User: How does this starting minibinder sit on its target, a kinesin light chain from Triparma, possibly just one domain of it?

Target: MVGALGEENVVTLNTLNQLGTELKDNEELEEARKVLERCLAGREMVLGENHTQTLMTVDILGGVYQKLEDYEKALEYHESVEGD

Starting design: SKIMTAKEERRRLFKIGIFKYRARRIKSAIEEKLAKNGPDPKLEKALRKINRALSYSDSELMAMAREAKARGEEFKIEEYFGISFKSIIQLLQ

A model of the two together, with the target as the first chain:
Amino acid sequence: MVGALGEENVVTLNTLNQLGTELKDNEELEEARKVLERCLAGREMVLGENHTQTLMTVDILGGVYQKLEDYEKALEYHESVEGD
Amino acid sequence: SKIMTAKEERRRLFKIGIFKYRARRIKSAIEEKLAKNGPDPKLEKALRKINRALSYSDSELMAMAREAKARGEEFKIEEYFGISFKSIIQLLQ
């Protein structure tokens, strides 16, 4: 955990949540997912599962997963038309 | 296009899973706050909506999605149950 001291700091976790949100808004969805998963793990450890900030990260991450599925759906539709 | 493909069904099952995960996390937080702070009509109403949504099986929710597709519609699970996770999280603050 030595290299993770910043991840367990509340200020750093707030910064990660903001960065993840900005990545999501910019449609950089895989990076958003990675950043928000890291943030969620840290917030669960430091603040607890039911803390409002932890729940905010859960909500944002859920939206990212849904956007990733929508993107994959679009790719699969395009692939299906070309494959047949 | 009124019949869901296997790929569409897999995608919708995934979305149902994400919805239920979010709902269970919020349910836990509501129950904790009600236990600590006592009755709160707004949180109790939110909890009722969440419990109703969670009472449906994945198969039942998928059947609703198929019925909506047959009508040329998209099944929007949050809208159907009147659930806004963002709003509920604000009530928990």

Model: The binder's helix 1 runs along a largely helical, acidic surface. Its Arg11, Lys15, Arg22 and Arg25 form salt bridges, while Phe14, Ile18 and Tyr21 lie against the target. Ile89 in helix 5 and the terminal Gln93 cover a patch around target Met56. All structures and changes in binding described here are computed rather than measured.

User: Taking the best design so far as the template, what do p.Lys7Tyr and p.Ala29Leu do together?

Model: The pair ranks far worse. In helix 1, Lys7 grazes target Glu76 and Ala29 rests against target Asn50, but the variant cannot be placed reliably. Leucine may crowd a spot that suits alanine, though neither mutation is tested alone.

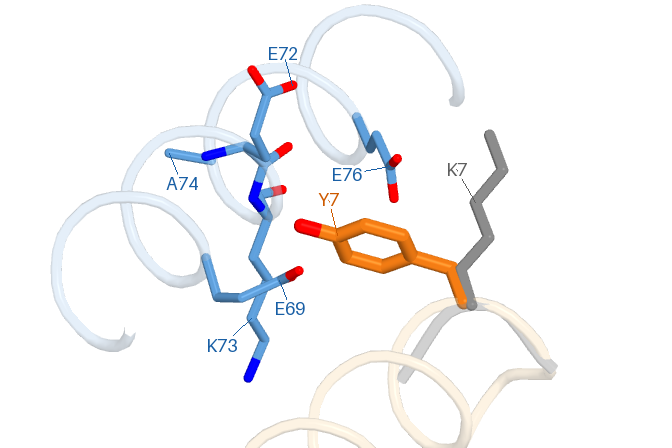
Mutation p.Lys7Tyr overlaid on the template's pose near target Lys73 and Glu76, with the old side chain gray, the new orange and target residues blue. Dashes in these pictures mark polar contacts in a single prediction; the discussion ignores those that don't recur across predictions.

User: What about p.Ala63Glu?

Model: It ranks worse. Neither side chain at this helix 3 position keeps contact with the target. Elsewhere, binder Arg11 loses its salt bridge to target Glu69 and approaches the similarly charged Lys73, but the contacts leave the cause unclear.

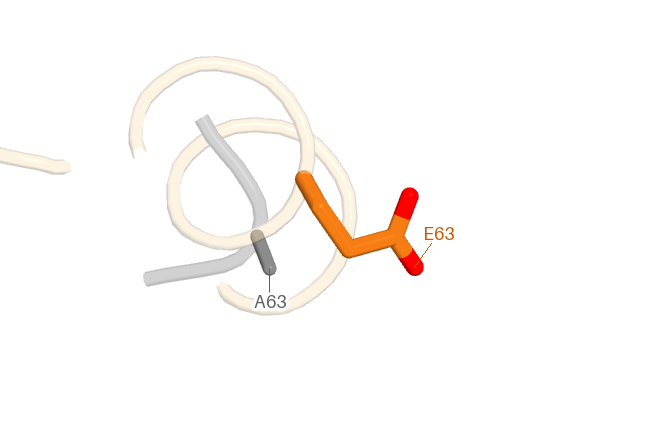
Mutation p.Ala63Glu, with no target residue close enough to show.

User: And p.Ile89Lys?

Model: That comes out far behind in the prediction, with no dependable pose. Ile89 nestles against target Leu55, Met56 and Asp59. Lysine probably brings a charge into a mostly hydrophobic patch, a cost the nearby aspartate seems unable to offset.

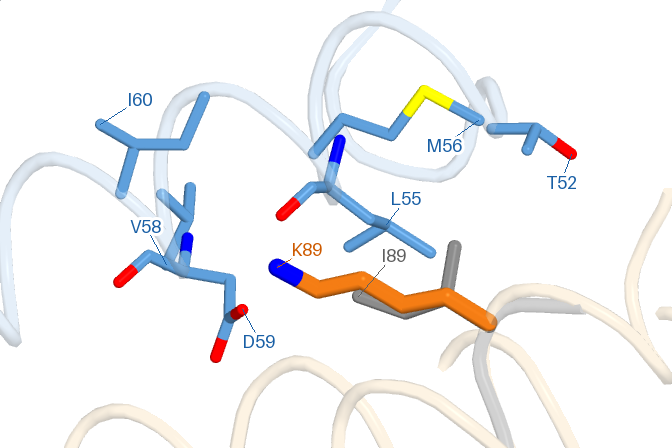
Mutation p.Ile89Lys overlaid on the template's pose near target Leu55, Met56 and Asp59.

User: How does p.Gln93Tyr fare?

Model: It ranks far worse. Gln93, in the binder's terminal loop, lies against target Thr52 and Met56. With tyrosine the binding mode becomes uncertain, perhaps because a broad ring fits poorly there.

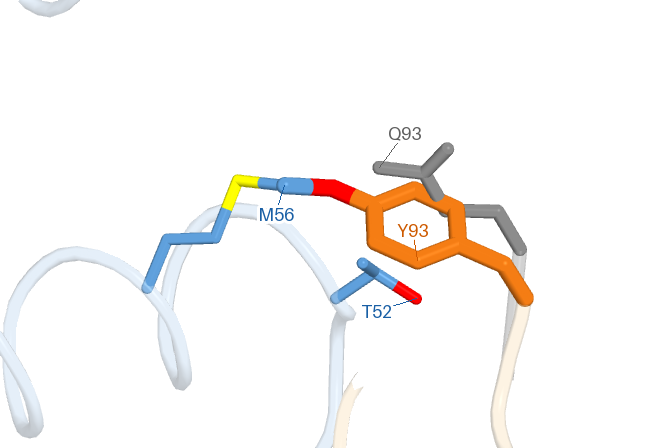
Mutation p.Gln93Tyr beside target Thr52 and Met56.

User: What happens with p.Phe14Leu, p.Glu32Gln and p.Gln93Met?

Model: Together they fall far behind in the prediction, without a settled pose. The trial removes the ring lying on target Tyr65 and Glu69, the charge beside target Asn50, and the amide by target Thr52 and Met56. Any of these could matter.

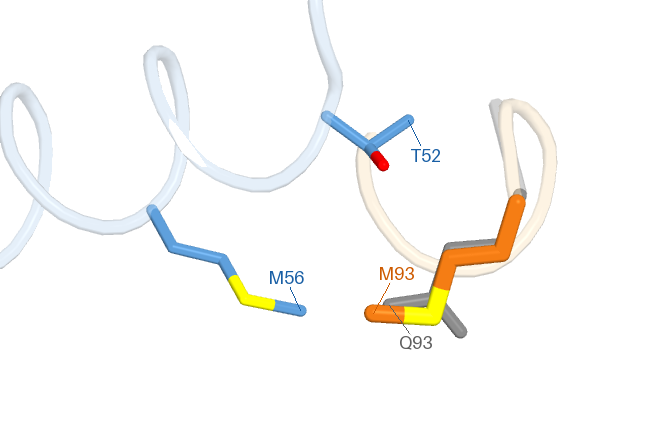
Mutation p.Gln93Met beside target Thr52 and Met56.

User: And p.Arg25Tyr with p.Phe85Tyr and p.Leu92Gln?

Model: This variant ranks far worse and has no reliable placement. Arg25 forms a salt bridge with target Glu44, hydrogen-bonds to the Glu49 backbone and leans on Val58; tyrosine lacks its charge. In helix 5, Phe85 only brushes target Asp59, as Leu92 does Thr52 and Leu55. The effects cannot be separated.

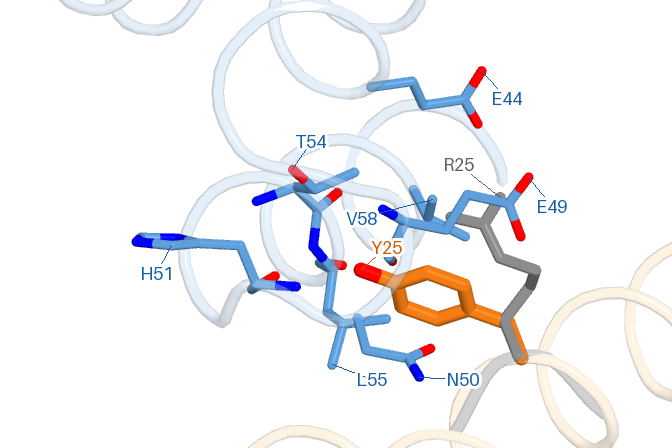
Mutation p.Arg25Tyr overlaid on the template's pose near target Glu44, Glu49 and Val58.

User: What does p.Arg25Asn do alone?

Model: It ranks far worse, leaving the pose unresolved. Asparagine can hydrogen-bond, but it is short and neutral, so it probably cannot span target Val58 to engage Glu44 and the Glu49 backbone.

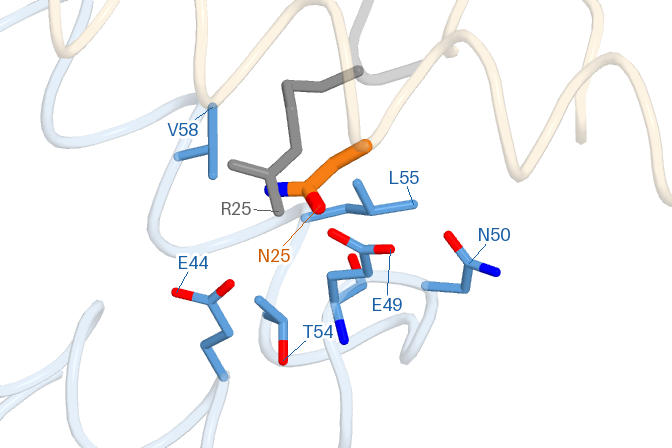
Mutation p.Arg25Asn near target Glu44, Glu49 and Val58.

User: What about p.Ser28Thr?

Model: The prediction puts it far behind. Ser28, in helix 1, hydrogen-bonds to target Asn50. Threonine keeps the hydroxyl yet yields no convincing complex, so its branching close to the backbone may be awkward here.

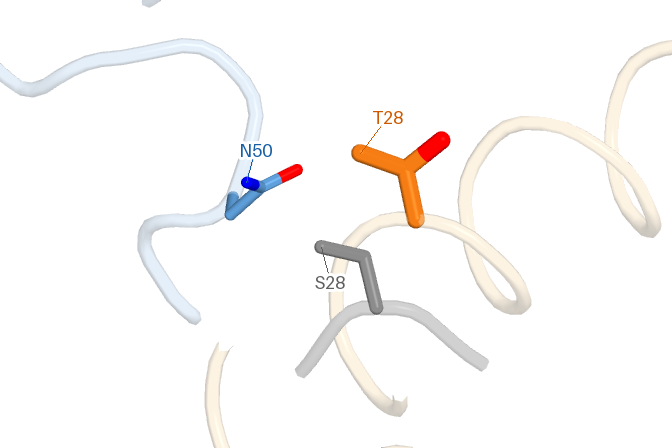
Mutation p.Ser28Thr beside target Asn50.

User: How do p.Glu8Ala, p.Lys15Thr and p.Arg22Glu fare?

Model: They rank far worse, and the binder's placement is uncertain. Glu8 has no lasting target contact, but Lys15 pairs with target Asp70 and Arg22 with target Asp59. Putting glutamate opposite Asp59 could cause repulsion, although this trial does not isolate that.

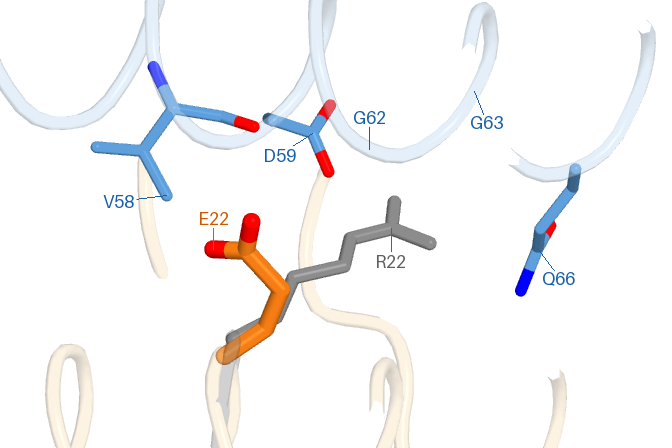
Mutation p.Arg22Glu overlaid on the template's pose near target Val58, Asp59 and Gly62.

User: And p.Lys7Glu?

Model: It ranks better and becomes the template. Lysine's faint contact with target Glu76 gives way to a like charge nearby, while binder Arg11 loses its bridge to target Glu69 and nears Lys73. These contacts do not explain the gain, especially as the same Arg11 shift accompanies p.Ala63Glu.

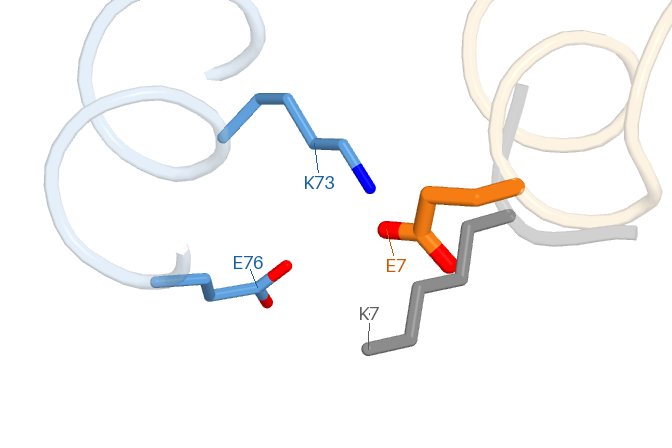
Mutation p.Lys7Glu near target Lys73 and Glu76.

User: What do p.Glu8Asp and p.Arg22Ile do?

Model: The pair comes out ahead in the prediction, and both are kept. Position 8 still has no steady target contact. Ile22 trades the Asp59 salt bridge for light contact with target Val58, Asp59 and Gly62, so that bridge appears dispensable. Binder Arg11 no longer sits close to target Lys73, which may help, and Ile89 loses contact with Asp59. Neither mutation can take sole credit.

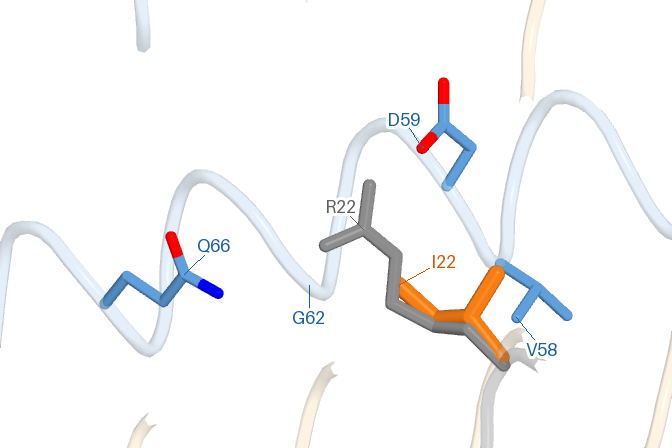
Mutations at this step include p.Arg22Ile, shown near target Val58, Asp59 and Gly62.

User: How about p.Arg25Val?

Model: It ranks far worse, with no trustworthy pose. Valine might suit target Val58, but it offers neither a charge for Glu44 nor a side-chain hydrogen bond for the Glu49 backbone. As with asparagine, lost reach and charge are the likely cause.

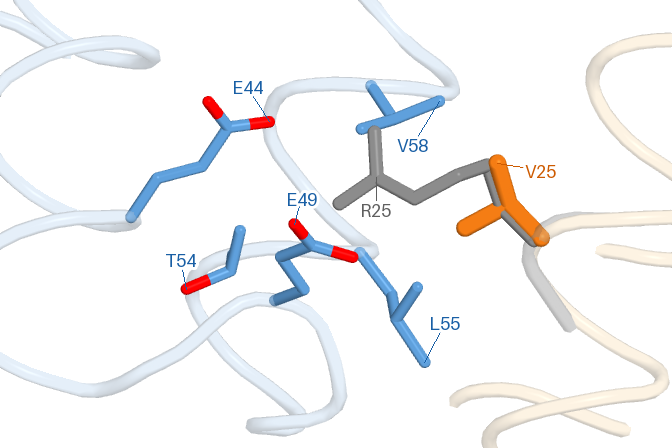
Mutation p.Arg25Val overlaid on the template's pose near target Glu44, Glu49 and Val58.

User: And p.Glu7Val with p.Arg25Tyr?

Model: These come out far behind in the prediction, again without a clear pose. Glu7 only skims target Lys73, whereas Arg25 holds Glu44, Glu49 and Val58. The single replacements of Arg25 make its loss the likelier explanation.

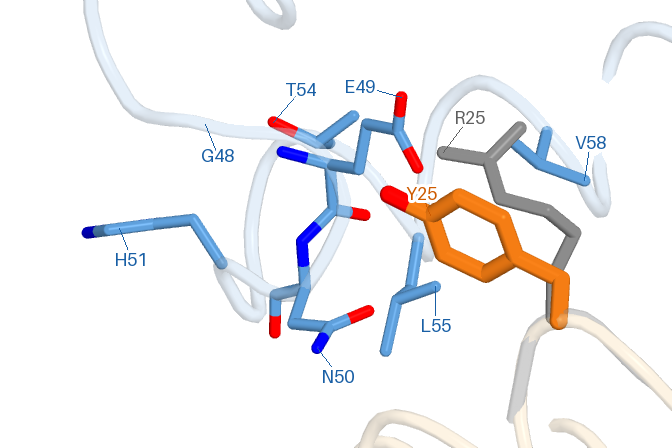
Mutation p.Arg25Tyr overlaid on the template's pose near target Glu49, Asn50 and Val58.

User: What does p.Glu7Lys do?

Model: It ranks about the same, so Glu7 stays. Lysine swaps a light touch on target Lys73 for a salt bridge to Glu76, with no evident benefit. The earlier advantage of glutamate may therefore depend on the surrounding sequence.

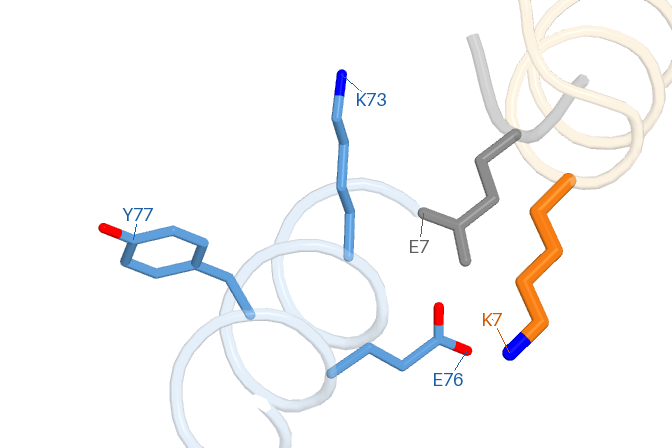
Mutation p.Glu7Lys near target Lys73 and Glu76.

User: What about p.Ser28Asn?

Model: This one ranks better and joins the template. Serine's hydrogen bond to target Asn50 is replaced by only a glancing contact, which does not account for the gain. Losing that bond is thus unlikely to explain the threonine result; shape may matter more.

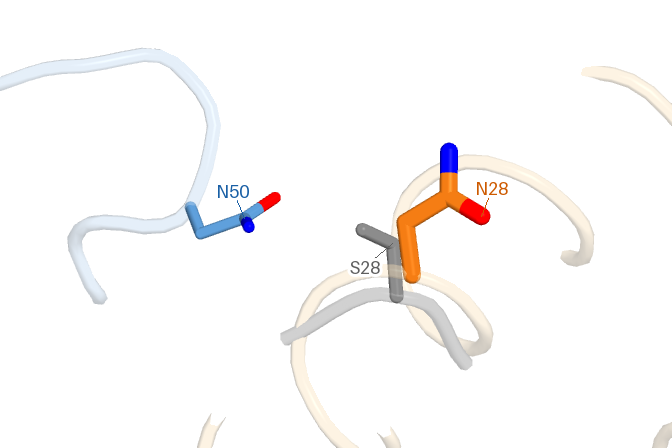
Mutation p.Ser28Asn beside target Asn50.

User: How do p.Lys15Asn, p.Ile77Ala and p.Gln90Leu fare?

Model: They come out ahead in the prediction, and all carry forward. Asn15 keeps lysine's contact with target Gln66 but gives up the Asp70 salt bridge. Position 77, in helix 4, has no steady target contact either way. Leu90, in helix 5, settles against target Met56, which glutamine did not, and the Leu92 backbone gains a hydrogen bond to target Thr52. Better hydrophobic coverage is a plausible reason, though no mutation is isolated.

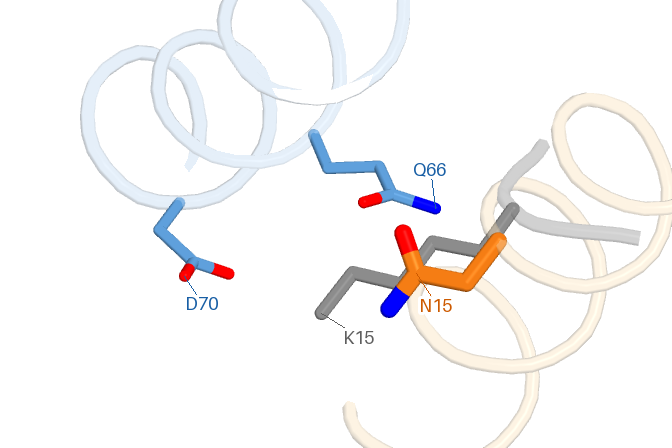
Mutation p.Lys15Asn near target Gln66 and Asp70.

User: And p.Glu7Leu with p.Ala29Leu?

Model: The combination ranks far worse and cannot be positioned with confidence. Glu7 now rests on target Lys73, and Ala29 on target Asn50. Both trials containing Leu29 fall far behind, suggesting crowding, but both also change position 7.

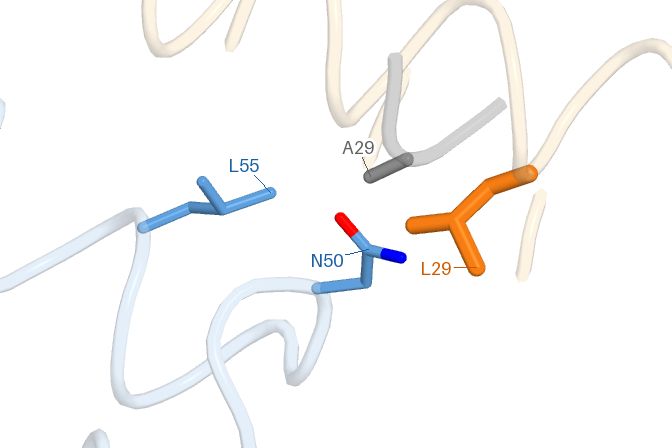
Mutation p.Ala29Leu near target Asn50 and Leu55.

User: Which design is best overall?

Model: The template carrying p.Lys7Glu, p.Glu8Asp, p.Lys15Asn, p.Arg22Ile, p.Ser28Asn, p.Ile77Ala and p.Gln90Leu ranks far better than the start, with a confidently predicted interface.

Final design: SKIMTAEDERRRLFNIGIFKYIARRIKNAIEEKLAKNGPDPKLEKALRKINRALSYSDSELMAMAREAKARGEEFKAEEYFGISFKSIILLLQ

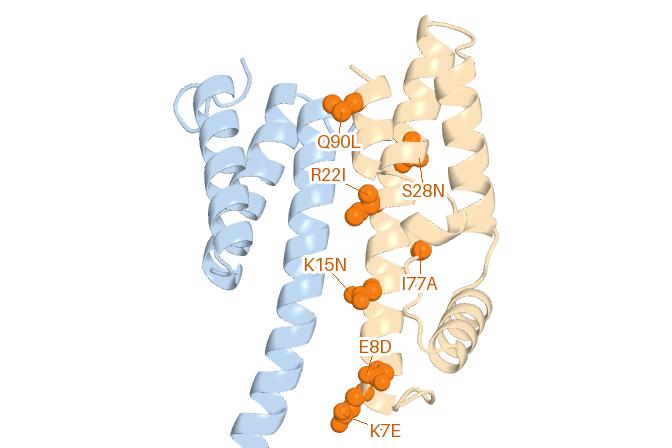
The final complex, with the target pale blue, the binder pale orange and side chains differing from the start as orange spheres.

User: So what does this target want from a binder?

Model: The predictions most clearly favor a long, positive Arg25 reaching target Glu44 and the Glu49 backbone. Along helix 1, the best design keeps hydrophobic Phe14, Ile18 and Tyr21 over the target's stretch from Val58 to Glu69, while Arg10 and Arg11 pair with target Glu76 and Asp70. Salt bridges from positions 7, 15 and 22 appear optional.

Near target Asn50, they favor Asn28, alongside a small Ala29 and a hydrogen-bonding Glu32. Around target Thr52, Leu55 and Met56, they favor hydrophobic Ile89 and Leu90, with the Leu92 and Gln93 backbones bonding to Thr52.

They argue against replacing Arg25, or introducing Lys89, Thr28, Tyr93 or Glu63. Leu29 and Glu22 also look risky, though that evidence comes only from combined mutations.